Interviewer: The target is a PEGA domain-containing protein from unclassified Candidatus Rokubacteria: MAGYLRVVLRDAAGLDVPGGRILLDGDDHGATPDTIEATLGDHRLAVTCLDRTVEPESRHVYVVACRPENAPVKRFTAA

The starting nanobody, numbered sequentially, is: QVQLQESGGGLVQAGGSLRLSCAASEHIFSNSSLGWFRQAPGKEREFVAAISRSGRTTYYADSVKGRFTISRDNAKRTQYLQMSSLKPEDTAVYYCAASLYTGVSKSEKLYNYWGQGTQVTVSS

Predicted starting complex, target first:
Amino acid sequence: MAGYLRVVLRDAAGLDVPGGRILLDGDDHGATPDTIEATLGDHRLAVTCLDRTVEPESRHVYVVACRPENAPVKRFTAA
Amino acid sequence: QVQLQESGGGLVQAGGSLRLSCAASEHIFSNSSLGWFRQAPGKEREFVAAISRSGRTTYYADSVKGRFTISRDNAKRTQYLQMSSLKPEDTAVYYCAASLYTGVSKSEKLYNYWGQGTQVTVSS
Repeated sequence: MAGYLRVVLRDAAGLDVPGGRILLDGDDHGATPDTIEATLGDHRLAVTCLDRTVEPESRHVYVVACRPENAPVKRFTAA
Repeated sequence: QVQLQESGGGLVQAGGSLRLSCAASEHIFSNSSLGWFRQAPGKEREFVAAISRSGRTTYYADSVKGRFTISRDNAKRTQYLQMSSLKPEDTAVYYCAASLYTGVSKSEKLYNYWGQGTQVTVSS
């Protein structure tokens, strides 16, 4: 069974920010928001956005098996 | 005008060391994560190393891990690739790159600015 992460990029007011890219172990996994598949175990998750600082710089995540609709949500904030 | 400029390439014997430098304009350097890529003749350009804007996050290609070290000196607006234990397989043109995406990426398509490249040749 595969693991999944739901990745979102918001501003300080909580609104979705366009233009976010999902980085899993440095690899581009597409645009935020999205639910991405990940291998089980340890990963480094980040979101990057052109010309915007994103916090945190990255998250260490431990991926466990789940269905895509049950993916844990990982939130990043654009400044 | 040149926004990124590599230096430090050359001919070195296997087992030797080189340090590559890449100077960048201030606005590129201070707003960017930075990387090194390389291209051997007849091969696609491949990722070598990258470092975040903060310097806290680094990635290395498996083929260079433990032998190469990326660093950045924000005061000098220069990034470095220290290469040790060089092998003939490391022979390539090495490119400095900068990304306006501040997160660290191994994907060359997220890099906006590229140097002209510096040749590294490792003889056996």

Designer: All structures and binding changes here are computed, with no measurement to confirm them.

Interviewer: Would you expect R56D/S107D to loosen this binder's hold?

Designer: Yes, the predicted hold loosens, so the starting design remains the current lead. Binder Arg56 skims target Glu57, and Ser107 skims target Gly26 and Asp28. The variant has no reliable pose, but acids placed near acids may repel.

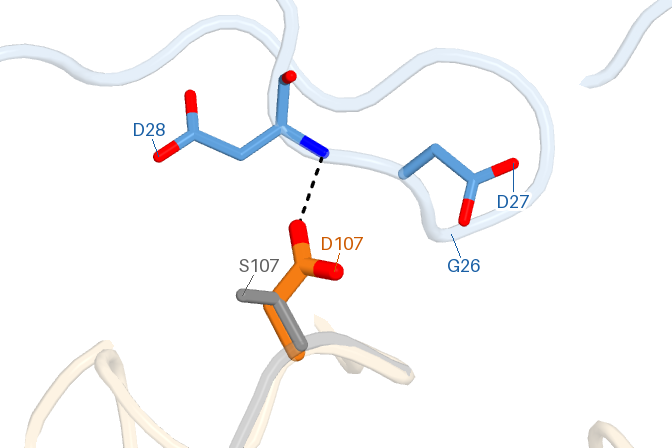
S107D beside target Gly26, Asp27 and Asp28, with the old side chain gray, the new orange and the target blue. Dashes in these pictures mark polar contacts in a single prediction; the text goes by what most predictions agree on, which may be fewer bonds.

Interviewer: Is S105R affinity-enhancing, affinity-reducing or neutral?

Designer: Strongly affinity-reducing, as modelled. Binder Ser105 rests against target Leu23 and hydrogen-bonds to the Gly26 backbone. Arginine may be too bulky here, though its placement is uncertain.

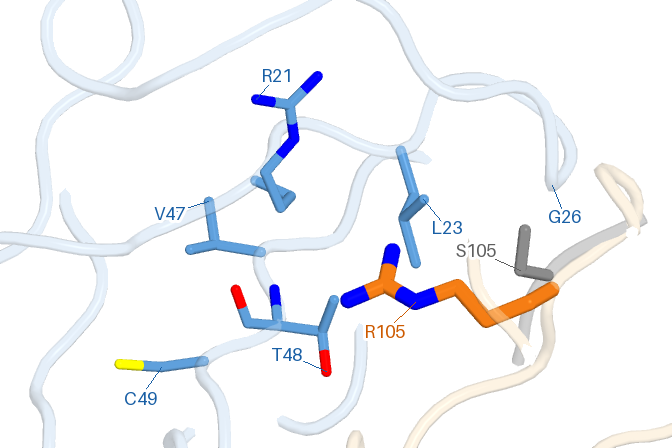
S105R overlaid on the earlier pose, near target Arg21, Leu23, Gly26 and Thr48.

Interviewer: Does S52D/S105T weaken the interaction?

Designer: No, predicted binding is essentially unaffected, and the lead stands. Binder Asp52 faces the like charge of target Glu57, which loses its hydrogen bonds from CDR2. Binder Thr105 keeps serine's contacts, while Ser107 and Lys109 gain bonds to target Asp28, perhaps compensating.

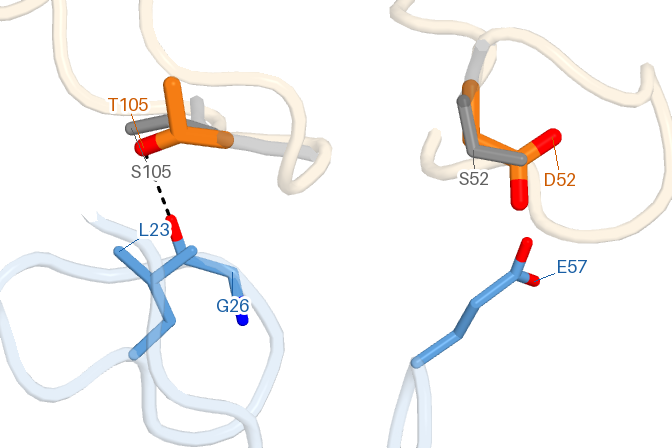
S52D/S105T with target Leu23, Gly26 and Glu57.

Interviewer: Should V104A loosen the hold?

Designer: No, the computed hold tightens greatly, making this the current lead. Either side chain only grazes target Leu23 and Gly26. Binder Ser107 and Lys109 now engage target Asp28, although Lys109 nears target Arg21 and Leu100 loses its packing against target Leu50. The smaller residue may let CDR3 settle better.

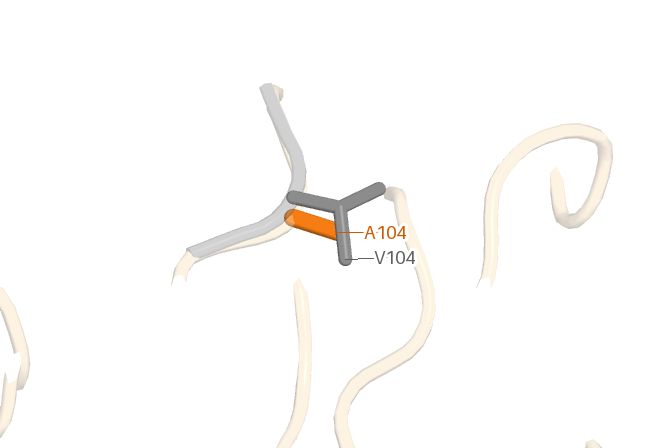
V104A, with no target residue close enough to draw.

Interviewer: How would you categorise Y59K/T102V?

Designer: As sharply reducing predicted affinity. Binder Tyr59 lies against target Asp25 and Gly26, packing that lysine gives up. Binder Val102 keeps the backbone bond to target Thr48 and adds contact with Arg52, but Ser107 and Leu110 release target Asp28. Either mutation could be responsible.

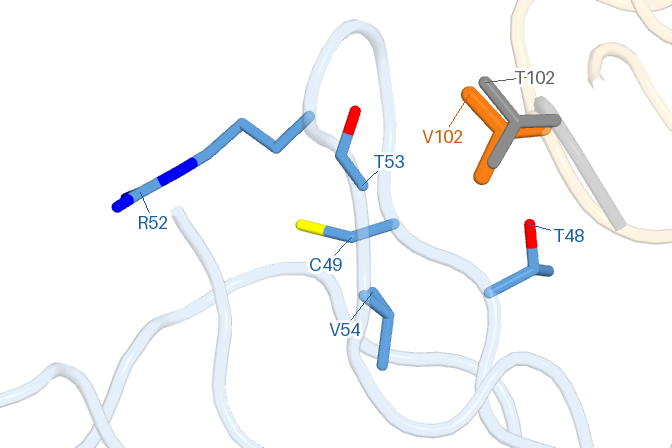
T102V with target Thr48, Cys49 and Arg52.

Interviewer: Does S54H weaken the interaction?

Designer: Yes, it weakens in the prediction. Binder Ser54 hydrogen-bonds to target Glu57, and histidine does not, suggesting that a short hydroxyl fits that carboxylate better. Binder Leu100 also loses its backbone bond with target Asp51.

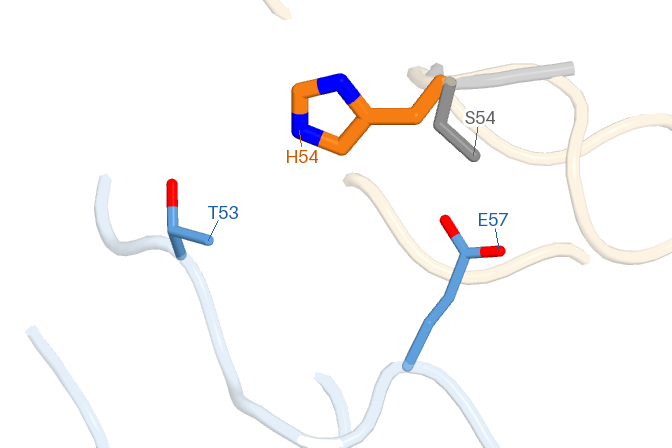
S54H with target Thr53 and Glu57.

Interviewer: Would you expect A104P/K109E to loosen the hold?

Designer: Yes, the modelled hold is much looser. Binder Lys109 forms a salt bridge with target Asp28, where glutamate brings a like charge instead. Proline hardly meets the target but might also constrain the binder's loop.

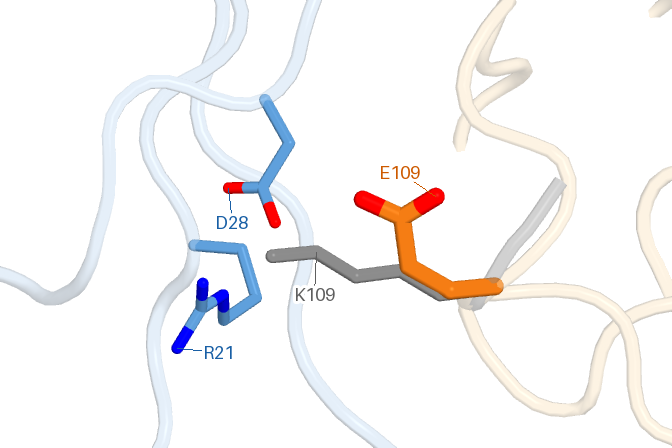
K109E with target Arg21 and Asp28.

Interviewer: Which category fits Y101W/K106T?

Designer: Strongly affinity-reducing, by prediction. Binder Tyr101 nestles against target Arg21, Thr48, Cys49 and Leu50, while Lys106 bonds to the target backbone at Asp25 and Gly26. Either fit could be disrupted, but no dependable pose emerges to show which.

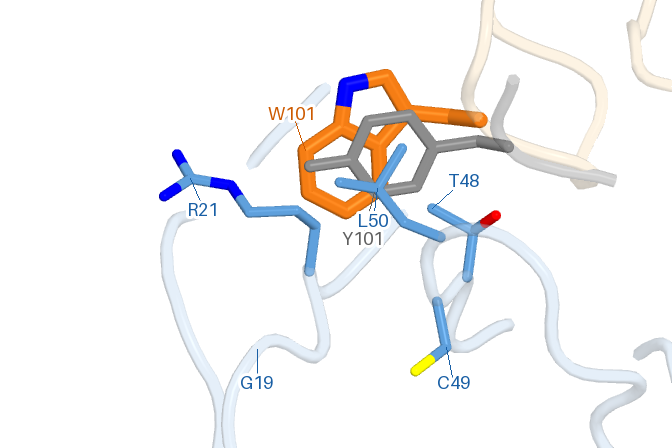
Y101W with target Arg21, Thr48, Cys49 and Leu50.

Interviewer: Does Y59L/Y101R weaken the interaction?

Designer: Yes, predicted binding falls steeply. This step removes the binder's aromatic rings from both the target's Asp25 loop and its Leu50 patch. Arginine might also be repelled by target Arg21, though the pose is too uncertain to tell.

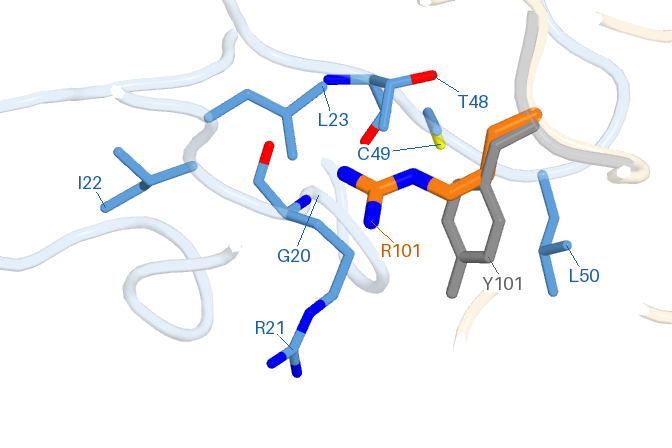
Y101R overlaid on the earlier pose, near target Arg21, Leu23, Thr48 and Leu50.

Interviewer: Would G103A/S107T loosen the hold?

Designer: No, it is predicted to tighten, and both mutations join the current lead. Binder Ala103 keeps the backbone bond to target Thr48, and Thr107 keeps the bond to target Asp28's backbone. Each now also packs against its partner, so either added methyl may help, despite lost contacts at binder Leu100 and Lys109.

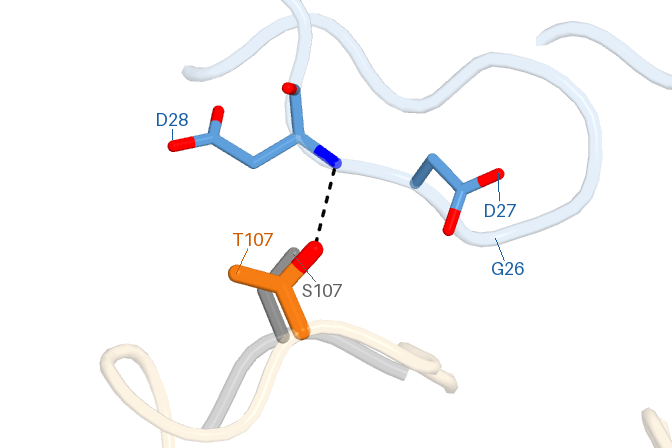
S107T with target Gly26, Asp27 and Asp28.

Interviewer: Is S54E/L110Y enhancing, reducing or neutral?

Designer: It greatly reduces computed affinity. Binder positions 54 and 57 lose their hydrogen bonds to target Glu57, plausibly through repulsion between the glutamates. Target Asp28 loses both its packing with binder residue 110 and its salt bridge to binder Lys109.

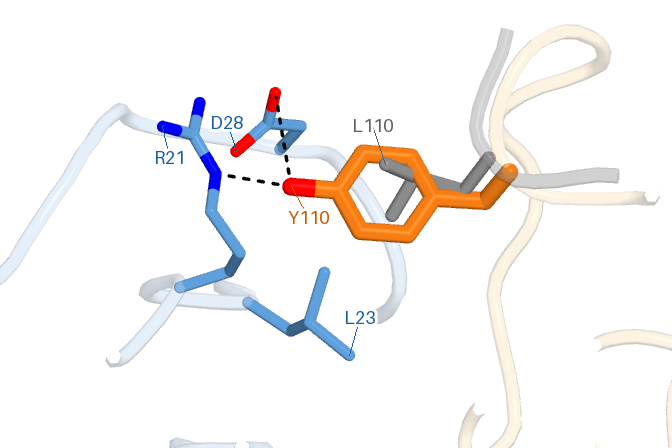
L110Y with target Arg21, Leu23 and Asp28.

Interviewer: Does R56N weaken the interaction?

Designer: No, the modelled interaction is about the same, so the lead stays. Binder Arg56 forms a salt bridge with target Glu57 in this lead, whereas asparagine only brushes it. That bridge appears dispensable.

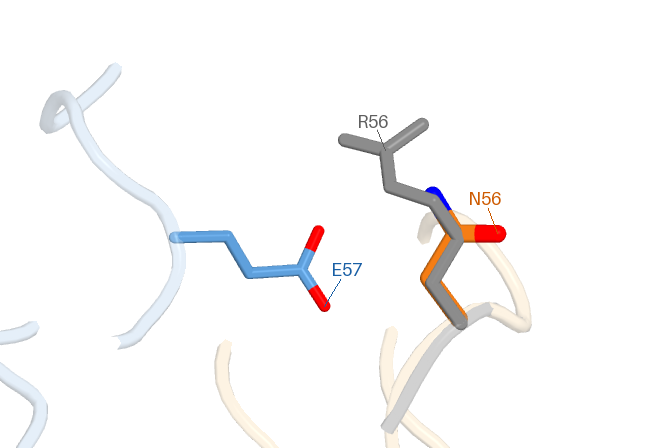
R56N with target Glu57.

Interviewer: Would you expect a looser hold from S54F/Y101H?

Designer: Yes, a far looser one is predicted. Binder Phe54 cannot supply serine's hydrogen bond to target Glu57. Binder His101 gains a bond to target Thr48 but loses Arg21, and binder Ala103 drops its backbone bond to Thr48.

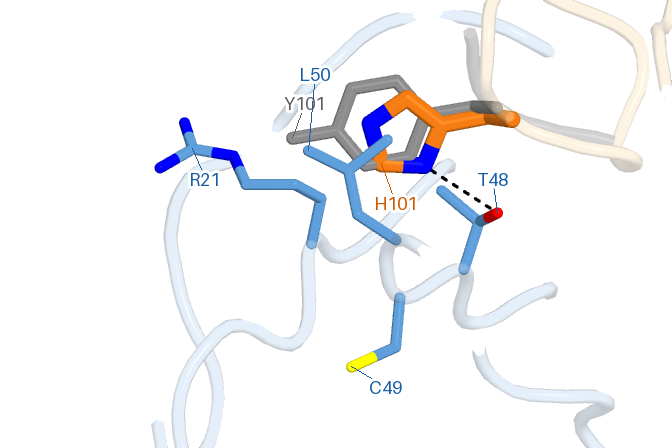
Y101H with target Arg21, Thr48, Cys49 and Leu50.

Interviewer: How do you classify Y101W/T102L?

Designer: Heavily affinity-reducing, as computed. Binder Thr102 only skirts target Thr48, while Tyr101 is closely packed. Both tryptophan variants lack a trustworthy pose, hinting that the ring is too large, but neither isolates it.

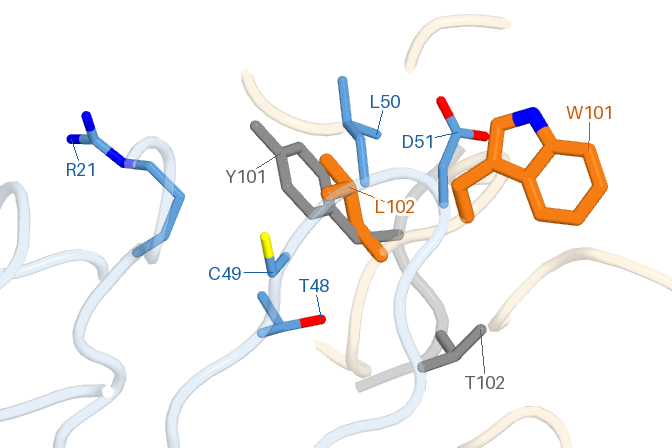
Y101W/T102L overlaid on the earlier pose, near target Arg21, Thr48, Leu50 and Asp51.

Interviewer: Does N31R/N112Q weaken the interaction?

Designer: No, the predicted interaction tightens, and this becomes the current lead. Neither binder asparagine has a lasting target contact. Arg31 in CDR1 now forms a salt bridge with target Asp51, whose backbone bond with binder Leu100 returns. Gln112 merely grazes target Leu50, so the bridge is the likelier cause, though not separately tested.

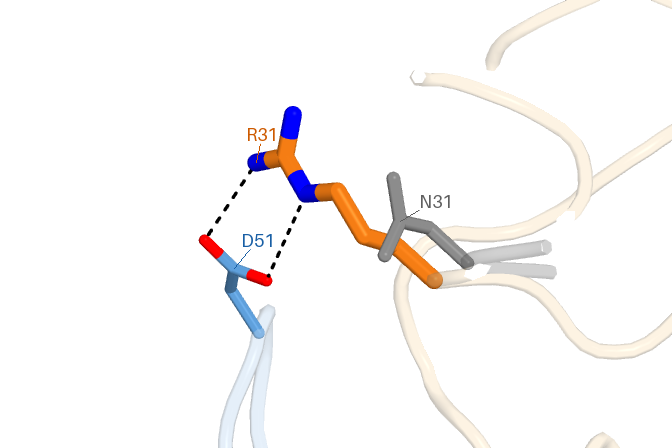
N31R with target Asp51.

Interviewer: Should R56Y/Y101L loosen the hold?

Designer: Yes, the expected hold is much weaker. Binder position 56 scarcely meets target Glu57 either way. Binder Leu101 still covers target Thr48, Cys49 and Leu50 but, like histidine, misses Arg21, suggesting that tyrosine's reach matters.

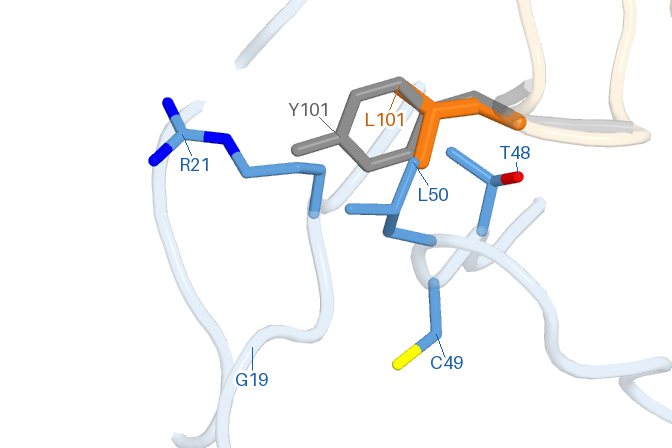
Y101L with target Arg21, Thr48, Cys49 and Leu50.

Interviewer: Where does S105D fall: enhancing, reducing or neutral?

Designer: It reduces modelled affinity severely. Binder Asp105 still touches target Leu23 but loses the bond to Gly26's backbone, and binder Ala103 stops packing against target Thr48. Together with the arginine and threonine variants, this suggests a site suited to a small hydroxyl side chain.

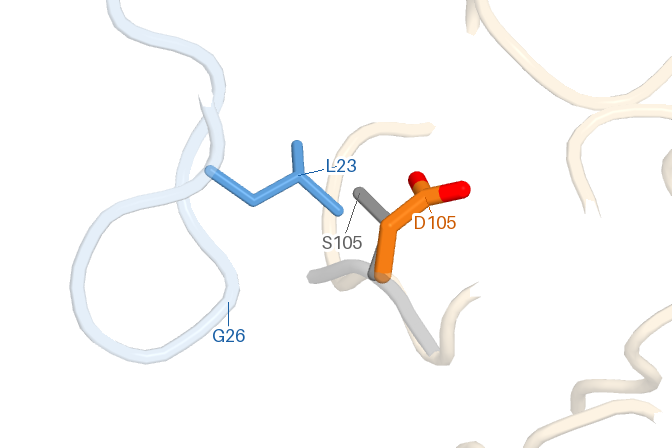
S105D with target Leu23 and Gly26.

Interviewer: Does L110H weaken the interaction?

Designer: No, predicted binding hardly changes, and the lead is retained. Binder Leu110 only brushes target Leu23 and Asp28, whereas histidine packs against Asp28 and hydrogen-bonds to it. Binder Ser105 loses its contacts, however, possibly cancelling the gain.

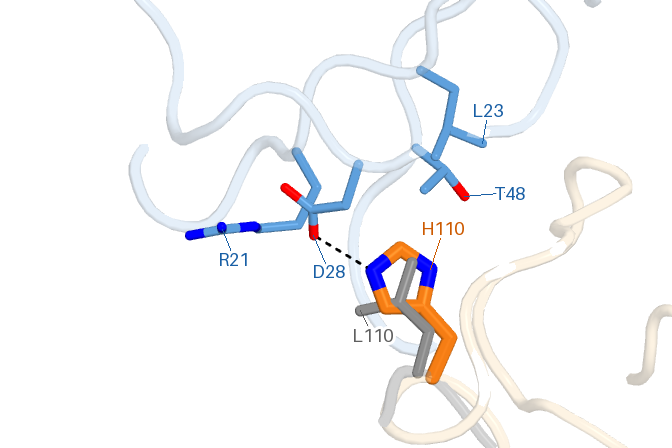
L110H with target Arg21, Leu23, Asp28 and Thr48.

Interviewer: Would you expect L100I to loosen the hold?

Designer: Yes, the computed hold loosens greatly. Both binder residues lie against target Leu50, but isoleucine loses the backbone bond with Asp51. Branching closer to the main chain may disturb the geometry that bond needs.

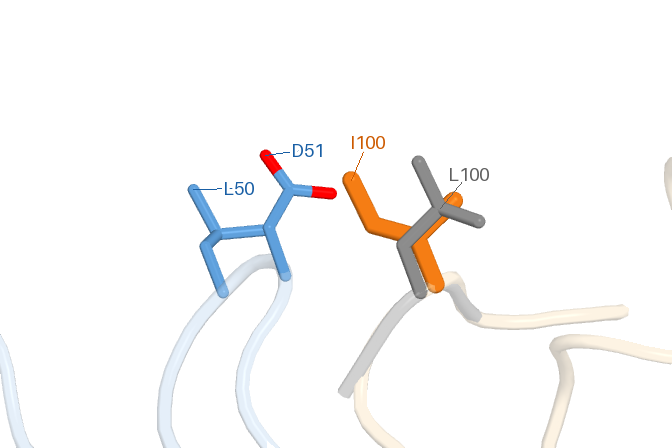
L100I with target Leu50 and Asp51.

Interviewer: Which design is best overall?

Designer: The one carrying N31R/G103A/V104A/S107T/N112Q, with a confidently modelled interface and far better predicted binding than the start: QVQLQESGGGLVQAGGSLRLSCAASEHIFSRSSLGWFRQAPGKEREFVAAISRSGRTTYYADSVKGRFTISRDNAKRTQYLQMSSLKPEDTAVYYCAASLYTAASKTEKLYQYWGQGTQVTVSS

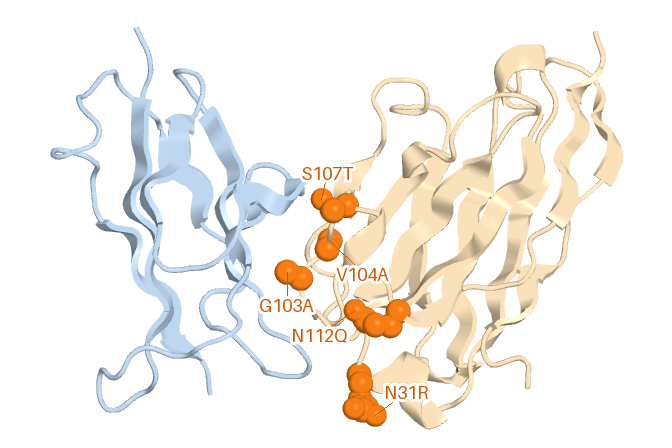
The final complex, with the target pale blue, the binder pale orange and side chains that differ from the start as orange spheres.

Interviewer: What does this target want from a binder?

Designer: In CDR3, the predictions favor leucine at 100 against target Leu50 and Asp51, and tyrosine at 101 spanning target Arg21 and Leu50, although that tyrosine is never replaced alone. They favor alanines at binder 103 and 104, a small hydroxyl at 105 for target Gly26, and threonine at 107 against target Asp28. Binder Tyr59 and Lys106 hold the target's Asp25 loop, CDR2 hydroxyls such as Ser54 meet target Glu57, and arginine at 31 pairs with target Asp51.

They argue against bulk or charge at binder 54 and 105, isoleucine at 100 and, less certainly, acids facing target Asp28. Binder positions 56 and 110 tolerate some change, but a new contact may bring no predicted gain if it displaces another.